The starting design is a 92-residue minibinder that lays a short strand and three helices against its target, a DUF424 family protein from a Thermoplasmata archaeon.

Target sequence: MAAADGIVMRVHRVRAEIVVAACDAELVGRELPIGPGHATKVSPQFYGERQVSLEEFLWALEQATSANLLGPRVLRAAEEAGYVGAGGSGTLGGVPHAMIFSMSH

Starting design: MAKKNRISIYLTDEELRDLKEEVEKESPKILKEFGDSSPDAKDIIFTLGIRLLARKNYNASNPEERKRSIRNAAKEAAEIVKEELEEEKKKQ

Backbone model:
């Protein structure tokens, strides 16, 4: 339990795109404000409901053409593994957020 | 495994709201036809829309260009997802 990584993740395949959506498990289902009169839901249908290991998350990130990462835990993991540059994240409703894209040649 | 170049793109809160609004304009046909079977479609369109902005070297220095770019990205992303859902429906 204490060693659980606290990451939920879902992989969406759309044409040649591999979209990895991952977030800190405690965020799932929350509504995050993104401005006056606007909010976004941390949707379990998009970010997933099943917790995954850090290893599974990082492996999926390596395969992703697009990644939508939400939460301090997921971002810290991605930064430490080299997928997000130093200071290379923003926020969504005050929550750390990163969008990472693989560019085709 | 092929070597990948990766980029991050950051949108302001205003740009994020504008993109979500444009996604809401583009998704009604998808929701009407596939809604209960594709509850994640809006988030996928949103994510792919940001990818399209990143791929086109989006630069938001001009407000009119910003709005046009965001609208076009939402439209293109919505078409990609719609075509994928139509193909999945045919294949069963």
């Amino acid at each position: 339990m204490a060693a659980a990584d606290g990451i939920v993740m879902r992989v969406h395949r759309v044409r040649a795109e591999i979209v990895v959506a991952a977030c800190d498990a405690e965020l799932v289902g929350r509504e995050l404000p993104i401005g006056p009169g606007h909010a976004t839901k941390v949707s379990p249908q998009f970010y997933g409901e099943r917790q995954v290991s850090l290893e599974e998350f990082l492996w999926a990130l390596e395969q992703a053409t697009s990644a939508n990462l939400l939460g301090p835990r997921v971002l810290r993991a991605a930064e430490e593994a080299g997928y997000v540059g130093a200071g290379g994240s923003g926020t969504l409703g005050g929550v750390p957020h990163a969008m990472i894209f693989s560019m085709s040649h | 495994m092929a070597k990948k170049n990766r980029i991050s793109i950051y949108l302001t809160d205003e740009e994020l709201r504008d993109l979500k609004e444009e996604v809401e304009k583009e998704s009604p046909k998808i929701l009407k036809e596939f809604g209960d079977s594709s509850p994640d479609a809006k988030d996928i369109i949103f994510t792919l829309g940001i990818r399209l902005l990143a791929r086109k070297n989006y630069n938001a220095s001009n407000p009119e260009e910003r709005k046009r770019s965001i609208r076009n990205a939402a439209k293109e992303a919505a078409e990609i997802v719609k075509e994928e859902l139509e193909e999945e429906k045919k294949k069963q």

The binder's Asn5 and Ile7 pair backbone to backbone with target Met103 and Phe101. Helix 2 supplies much of the side-chain contact: Ile44 rests on target His12 and Phe46, Ile50 covers target Met99 and Phe101, and Arg51 forms a salt bridge with target Glu17. Helix 1 reaches target Ile34 and His38, and helix 3 meets target Val14 and Arg15. All structures and binding outcomes here come from prediction, not measurement. Each mutant is compared with its parent, the best design so far.

## Mutant 1

Ser8 to Ile, Ile9 to Thr, Tyr10 to Lys and Ile80 to Gln together give predicted binding much like the parent's. Just past the strand, Thr9 gains a backbone hydrogen bond with target Met99, while Lys10 gives up the tyrosine's packing on target Ser89 and Gly90. Gains and losses may cancel, and the parent stays.

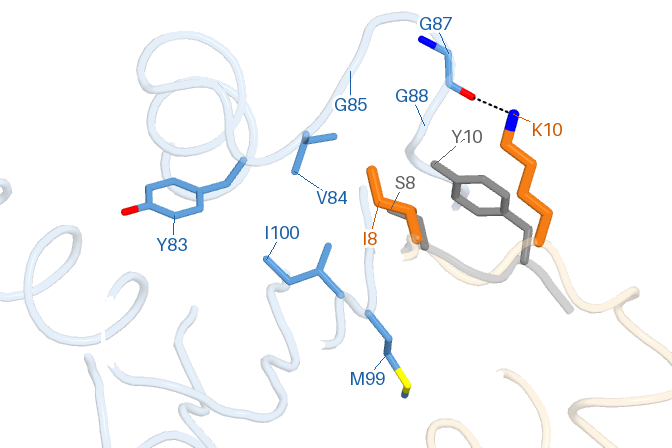
Ser8 to Ile and Tyr10 to Lys near target Val84, Gly88 and Met99, with old side chains gray, new ones orange and target residues blue. Dashes in these pictures mark polar contacts in a single prediction; some don't hold up in repeat predictions, and the text doesn't count them.

## Mutant 2

Arg55 to His, in helix 2, leaves modelled binding as it is. Arginine only grazes target Ser102 and Ser104, and histidine only grazes target Met103, so neither seems to contribute much.

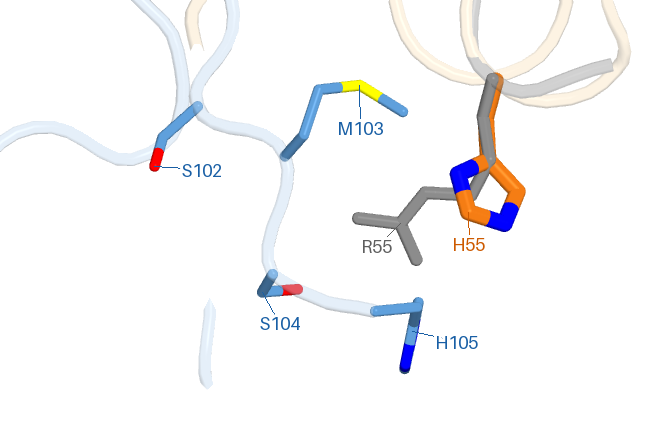
Arg55 to His beside target Ser102, Met103 and Ser104.

## Mutant 3

With Ile44 to Leu, computed affinity holds steady. Leucine keeps target His12 and Phe46 and also reaches target Val14 and Val19. This largely hydrophobic patch appears to accept either isomer.

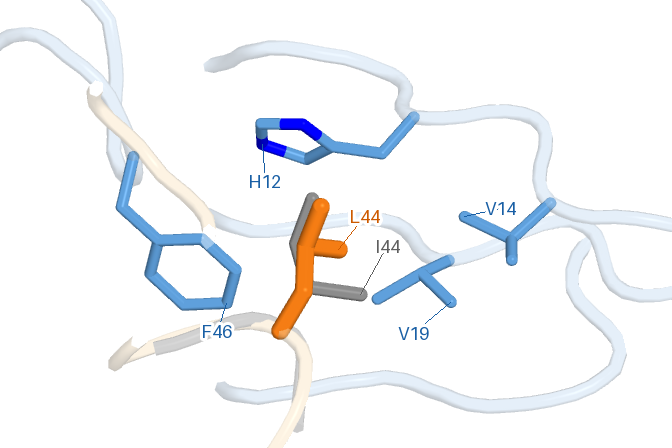
Ile44 to Leu among target His12, Val14, Val19 and Phe46.

## Mutant 4

Arg17 to His, in helix 1, is predicted to be indistinguishable from the parent. Histidine still lies against target His38 but lacks the arginine's hydrogen bond to the target Ile34 backbone, which therefore looks dispensable.

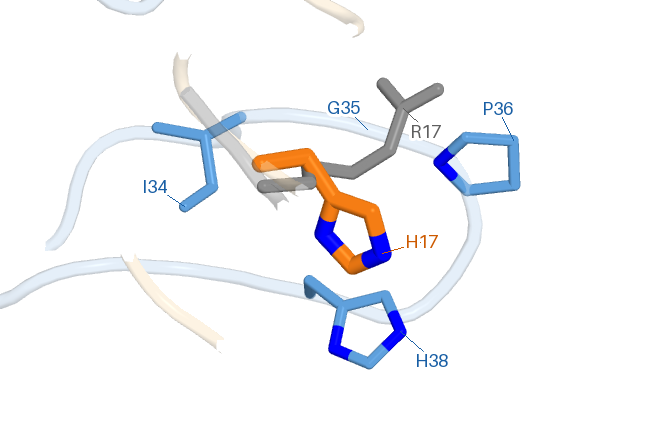
Arg17 to His near target Ile34 and His38.

## Mutant 5

Combining Lys4 to His with Glu83 to Lys leaves expected binding unchanged. Position 4 loses its hydrogen bond to the target Glu62 backbone, and the charge reversal removes a salt bridge with target Arg15. New backbone pairing of binder Met1 with target Leu61 and Glu62 may compensate.

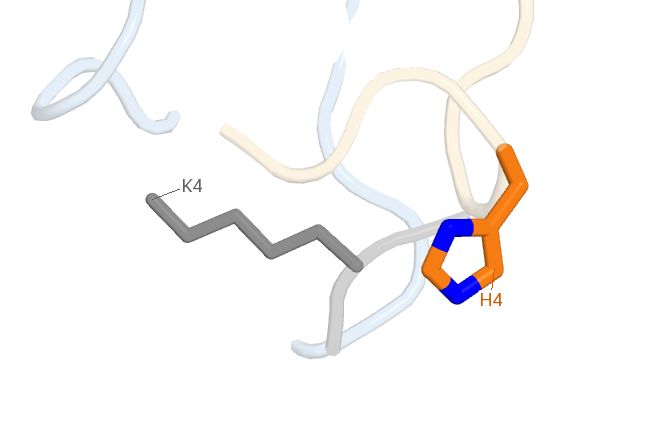
Lys4 to His, with the old binder laid onto the new pose and no target residue close enough to draw.

## Mutant 6

Under Pro39 to Ser, predicted affinity goes up. Both residues touch target Gln45, and binder Ile44 gains contact with target Val14. Removing the rigid proline ring may let helix 2 settle differently, though the local contacts offer little explanation. Ser39 is carried forward.

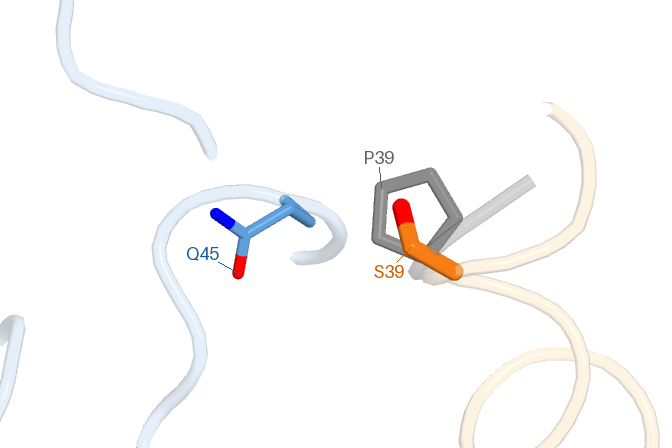
Pro39 to Ser beside target Gln45.

## Mutant 7

Ile7 to Gln with Asp43 to Ile is predicted to bind far more loosely than the parent. Gln7 keeps the backbone pairing with target Phe101, and Ile43 touches target His12 as well as Phe46. Binder Arg6 lets go of target Glu62 and Ile100, but mutant 5 tolerates the Glu62 loss. The contacts do not explain so large a drop, and neither replacement is isolated.

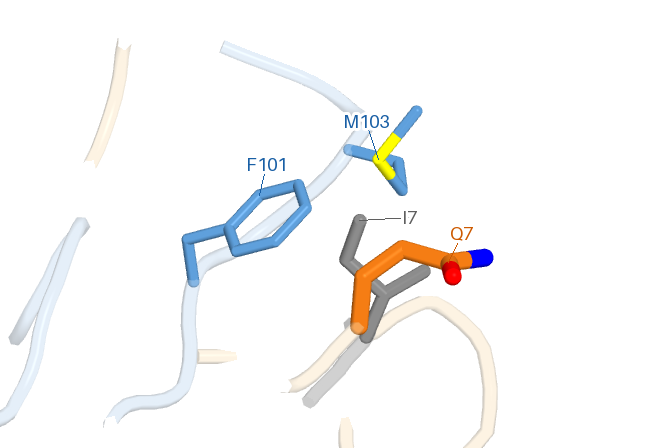
Ile7 to Gln beside target Phe101 and Met103.

## Mutant 8

Arg51 to Lys, in helix 2, strengthens modelled binding. Lysine retains the salt bridge with target Glu17 and the hydrogen bonds to the target Thr65 and Ser102 backbones, and adds contact with target Met103. Binder Ile9 also pairs with target Met99. A slimmer side chain may fit this site better, and Lys51 joins the parent.

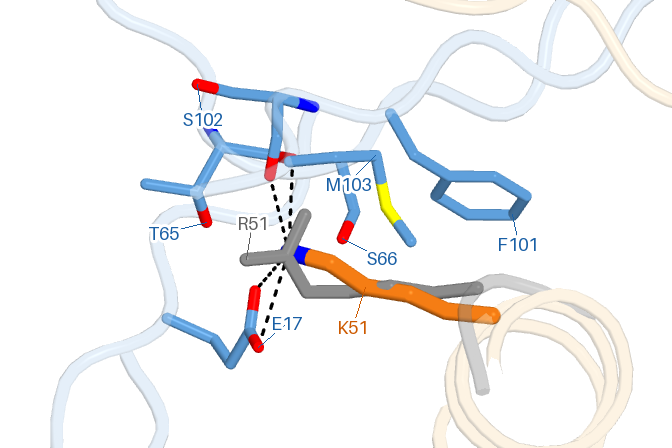
Arg51 to Lys among target Glu17, Thr65, Phe101 and Met103.

## Mutant 9

With Lys51 to Glu, computed affinity stays about level. The salt bridge with target Glu17 disappears, but the pose shifts, and glutamate hydrogen-bonds to target Ser66 while lying against target Val19 and Phe101. Positive charge thus seems optional here. The parent keeps lysine.

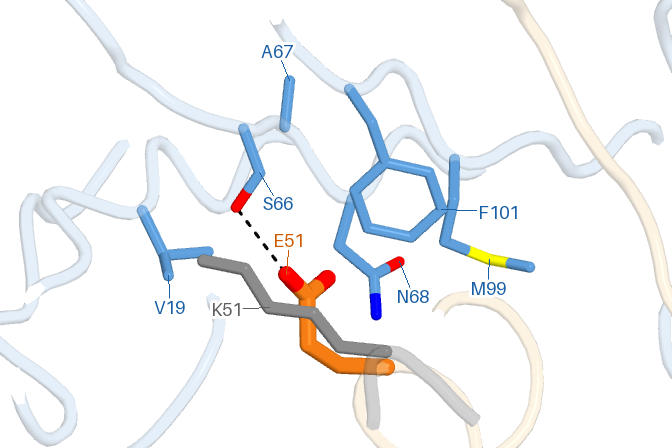
Lys51 to Glu near target Val19, Ser66 and Phe101, with the old binder laid onto the new pose.

## Mutant 10

Ser8 to Thr is expected to bind about as well as the parent. Serine sits against target Gly88, whereas threonine only brushes that area. Binder Tyr10 picks up contact with the same glycine, perhaps making up the difference.

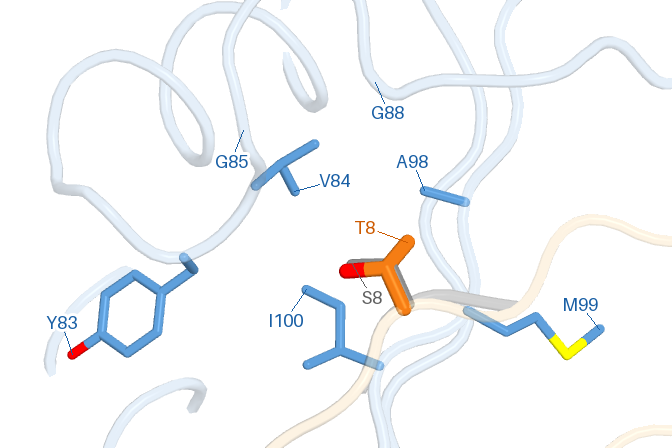
Ser8 to Thr near target Val84, Gly88 and Ile100.

## Mutant 11

Ser8 to His also leaves predicted binding where it is. Histidine trades contact with target Gly88 for a hydrogen bond to the target Met99 backbone, while binder Ile9 loses its own bond to that residue. The exchange appears neutral and is not kept.

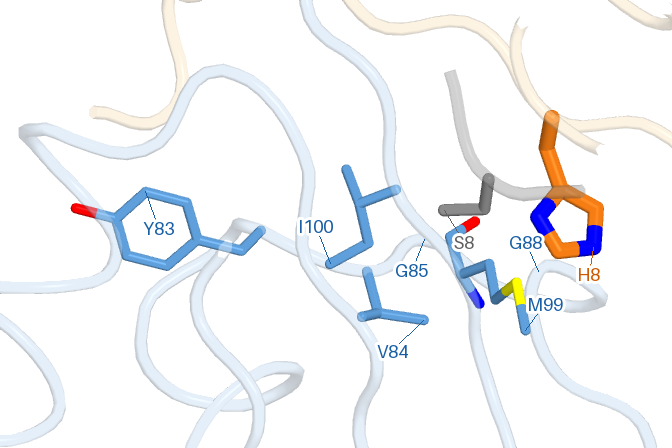
Ser8 to His near target Gly88 and Met99.

## Mutant 12

Under Asp40 to Gln, modelled affinity goes down. Glutamine preserves the contacts with target His12 and Gln45 but loses the parent's salt bridge with target Arg10, and binder Ile9 disengages from target Met99 and Phe101. The lost charge may matter, or the longer side chain may disturb the seating of helix 2.

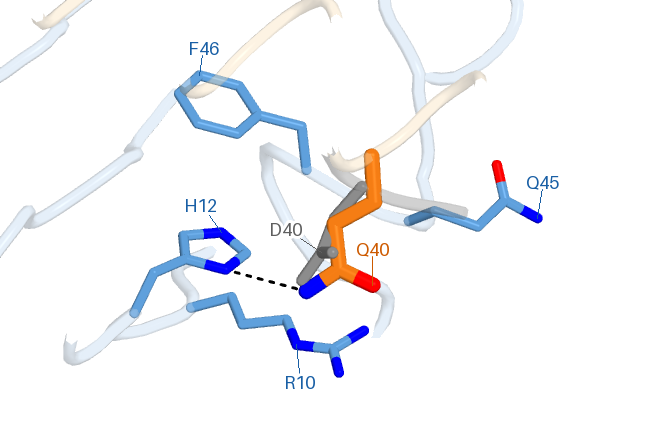
Asp40 to Gln among target Arg10, His12 and Gln45.

## Mutant 13

Ile9 to Arg with Ile80 to His is predicted to be looser than the parent. Arg9 holds neither the backbone bond with target Met99 nor the packing on target Phe101, and His80 only skims target Arg15. A long, charged side chain plausibly suits the nonpolar surface by position 9 poorly, although either replacement could be responsible.

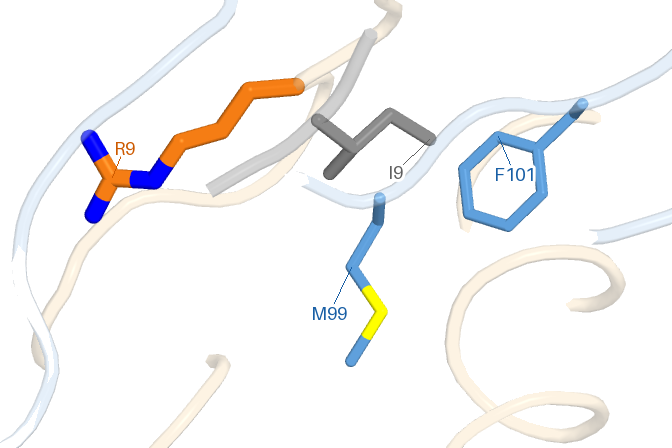
Ile9 to Arg near target Met99 and Phe101.

## Mutant 14

Leu48 to Phe, in helix 2, weakens computed binding. Leucine rests on target Glu17, and the ring additionally reaches target Val14 and Val19. However, binder Ile9 loses target Met99 and Phe101, and binder Lys51 loses its bond to target Ser102. The extra bulk seems to gain local contact at a cost elsewhere.

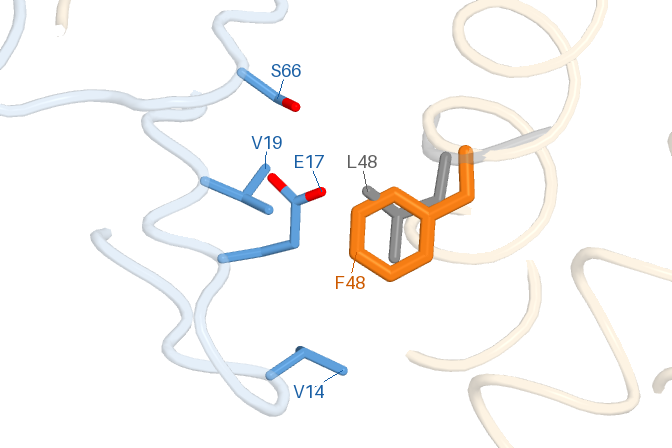
Leu48 to Phe among target Val14, Glu17 and Val19.

## Mutant 15

With Lys20 to Met, Ser39 to Ile, Asp43 to Glu and Ile44 to Leu, predicted affinity falls sharply. Met20 leaves target Ile34 and Thr40, Ile39 makes no lasting contact, and binder Ile9 unpairs from target Met99, although Glu43 gains a hydrogen bond to target Thr40. Leu44 alone is neutral in an earlier parent, which points to the other replacements or their combination.

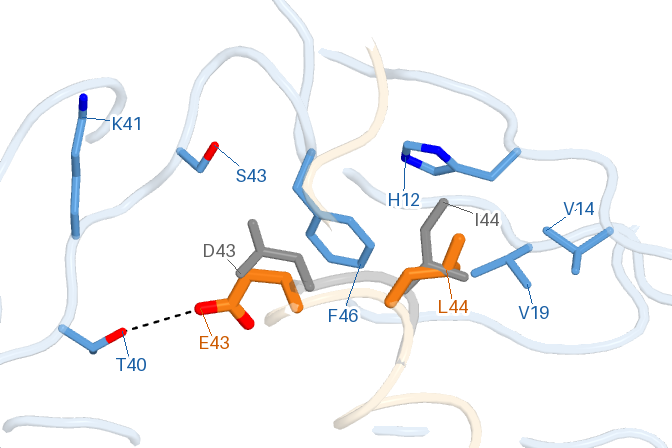
Ile44 to Leu and Asp43 to Glu near target His12, Thr40 and Phe46.

## Mutant 16

Ser8 to Glu, Leu16 to Gln, Asp40 to Ala and Ile50 to Ala together are predicted to bind more tightly than the parent. Glu8 and Gln16 hydrogen-bond to the target backbone at Gly85 and Thr91, respectively. Ala40 gives up target Arg10 and His12 but nestles against target Gln45 and Phe46, while Ala50 still touches target Met99 and Phe101. Binder Met1 pairs with target Leu61 and Glu62 as binder Arg6 releases the latter. The credit cannot be divided, and all four are carried forward.

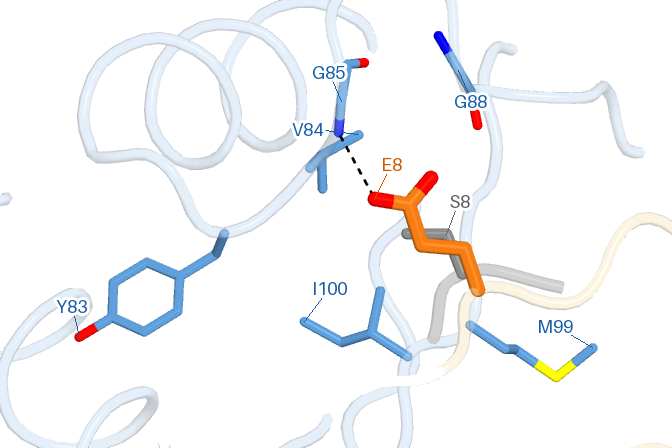
Ser8 to Glu near target Val84, Gly85 and Ile100.

## Mutant 17

Ala40 to Tyr with Leu48 to Asn greatly weakens modelled binding. Tyrosine touches target His12 in place of target Phe46, and asparagine loses the leucine's contact with target Glu17. Crowding at position 40 and lost nonpolar packing at position 48 are both plausible causes.

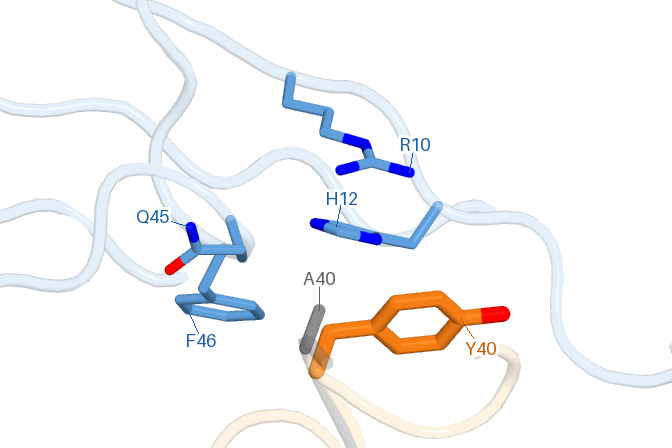
Ala40 to Tyr among target His12, Gln45 and Phe46.

## Mutant 18

Under Ile9 to Asn and Lys20 to Met, expected affinity rises. Asn9 keeps the backbone bond and packing with target Met99 but leaves target Phe101. Met20 stays on target Ile34, a reasonable partner for a nonpolar chain, but leaves target Thr40. These mostly reduced contacts do not explain the gain. Both replacements enter the parent.

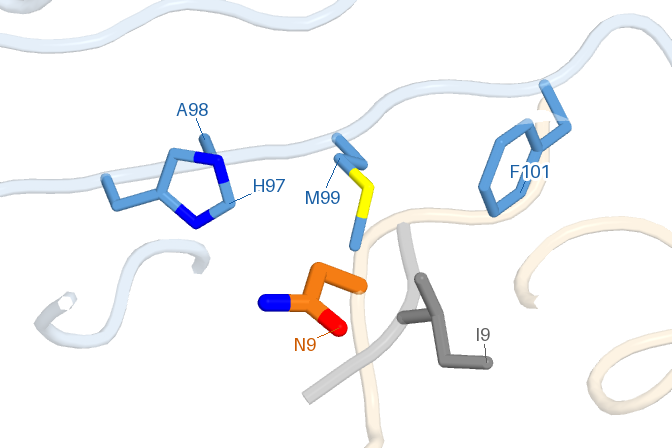
Ile9 to Asn near target Met99 and Phe101.

## Mutant 19

Asn9 to Tyr with Tyr10 to Ile is predicted to match the parent. Tyr9 retains the backbone bond with target Met99 and moves its packing to target Phe101. Ile10 reaches target Gly88 and Ser89, whereas the parent's Tyr10 has no stable partner. The added contact brings no evident benefit, so the parent stands.

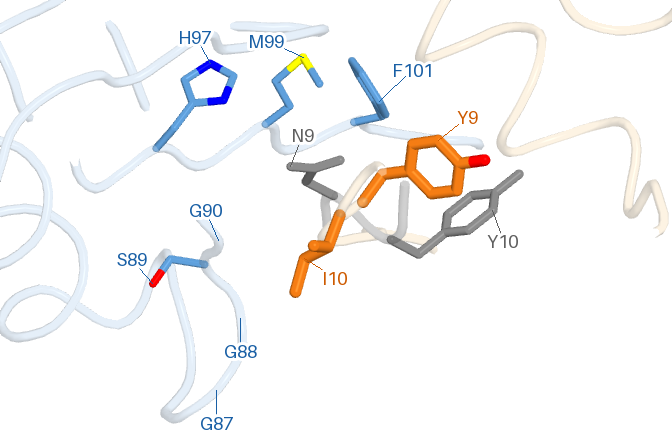
Asn9 to Tyr and Tyr10 to Ile near target Gly88, Ser89, Met99 and Phe101.

## The final design and the target's preferences

The best design overall is mutant 18, predicted to bind far better than the start. It carries Ser8 to Glu, Ile9 to Asn, Leu16 to Gln, Lys20 to Met, Pro39 to Ser, Asp40 to Ala, Ile50 to Ala and Arg51 to Lys.

Final design: MAKKNRIENYLTDEEQRDLMEEVEKESPKILKEFGDSSSAAKDIIFTLGAKLLARKNYNASNPEERKRSIRNAAKEAAEIVKEELEEEKKKQ

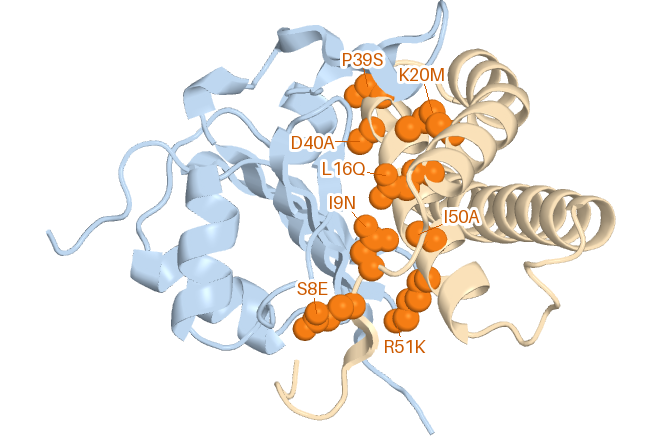
The final complex, with the target pale blue, the binder pale orange and the side chains that differ from the start as orange spheres.

The predictions favor a binder whose positions 5, 7 and 9 pair through the backbone with target Met103, Phe101 and Met99. Isoleucine remains the supported choice at 7, position 8 is permissive, and position 9 accepts several uncharged side chains, with asparagine in the best design.

On helix 2, they favor serine over proline at 39, a short side chain at 40, isoleucine or leucine at 44 against target His12, Val14 and Phe46, and leucine at 48. Alanine suffices at 50 in the combination tried. At 51, beside target Glu17 and Phe101, lysine is preferred to arginine, and glutamate does about as well as lysine.

The clearest replacements to avoid are glutamine at 40 and phenylalanine at 48, each of which lowers predicted binding alone. Glutamine at 7, arginine at 9, isoleucine at 39, tyrosine at 40, isoleucine or glutamate at 43 and asparagine at 48 are suspect, but appear only in combinations. Overall, the predictions favor intact strand pairing and a helix face of modest side chains over added bulk.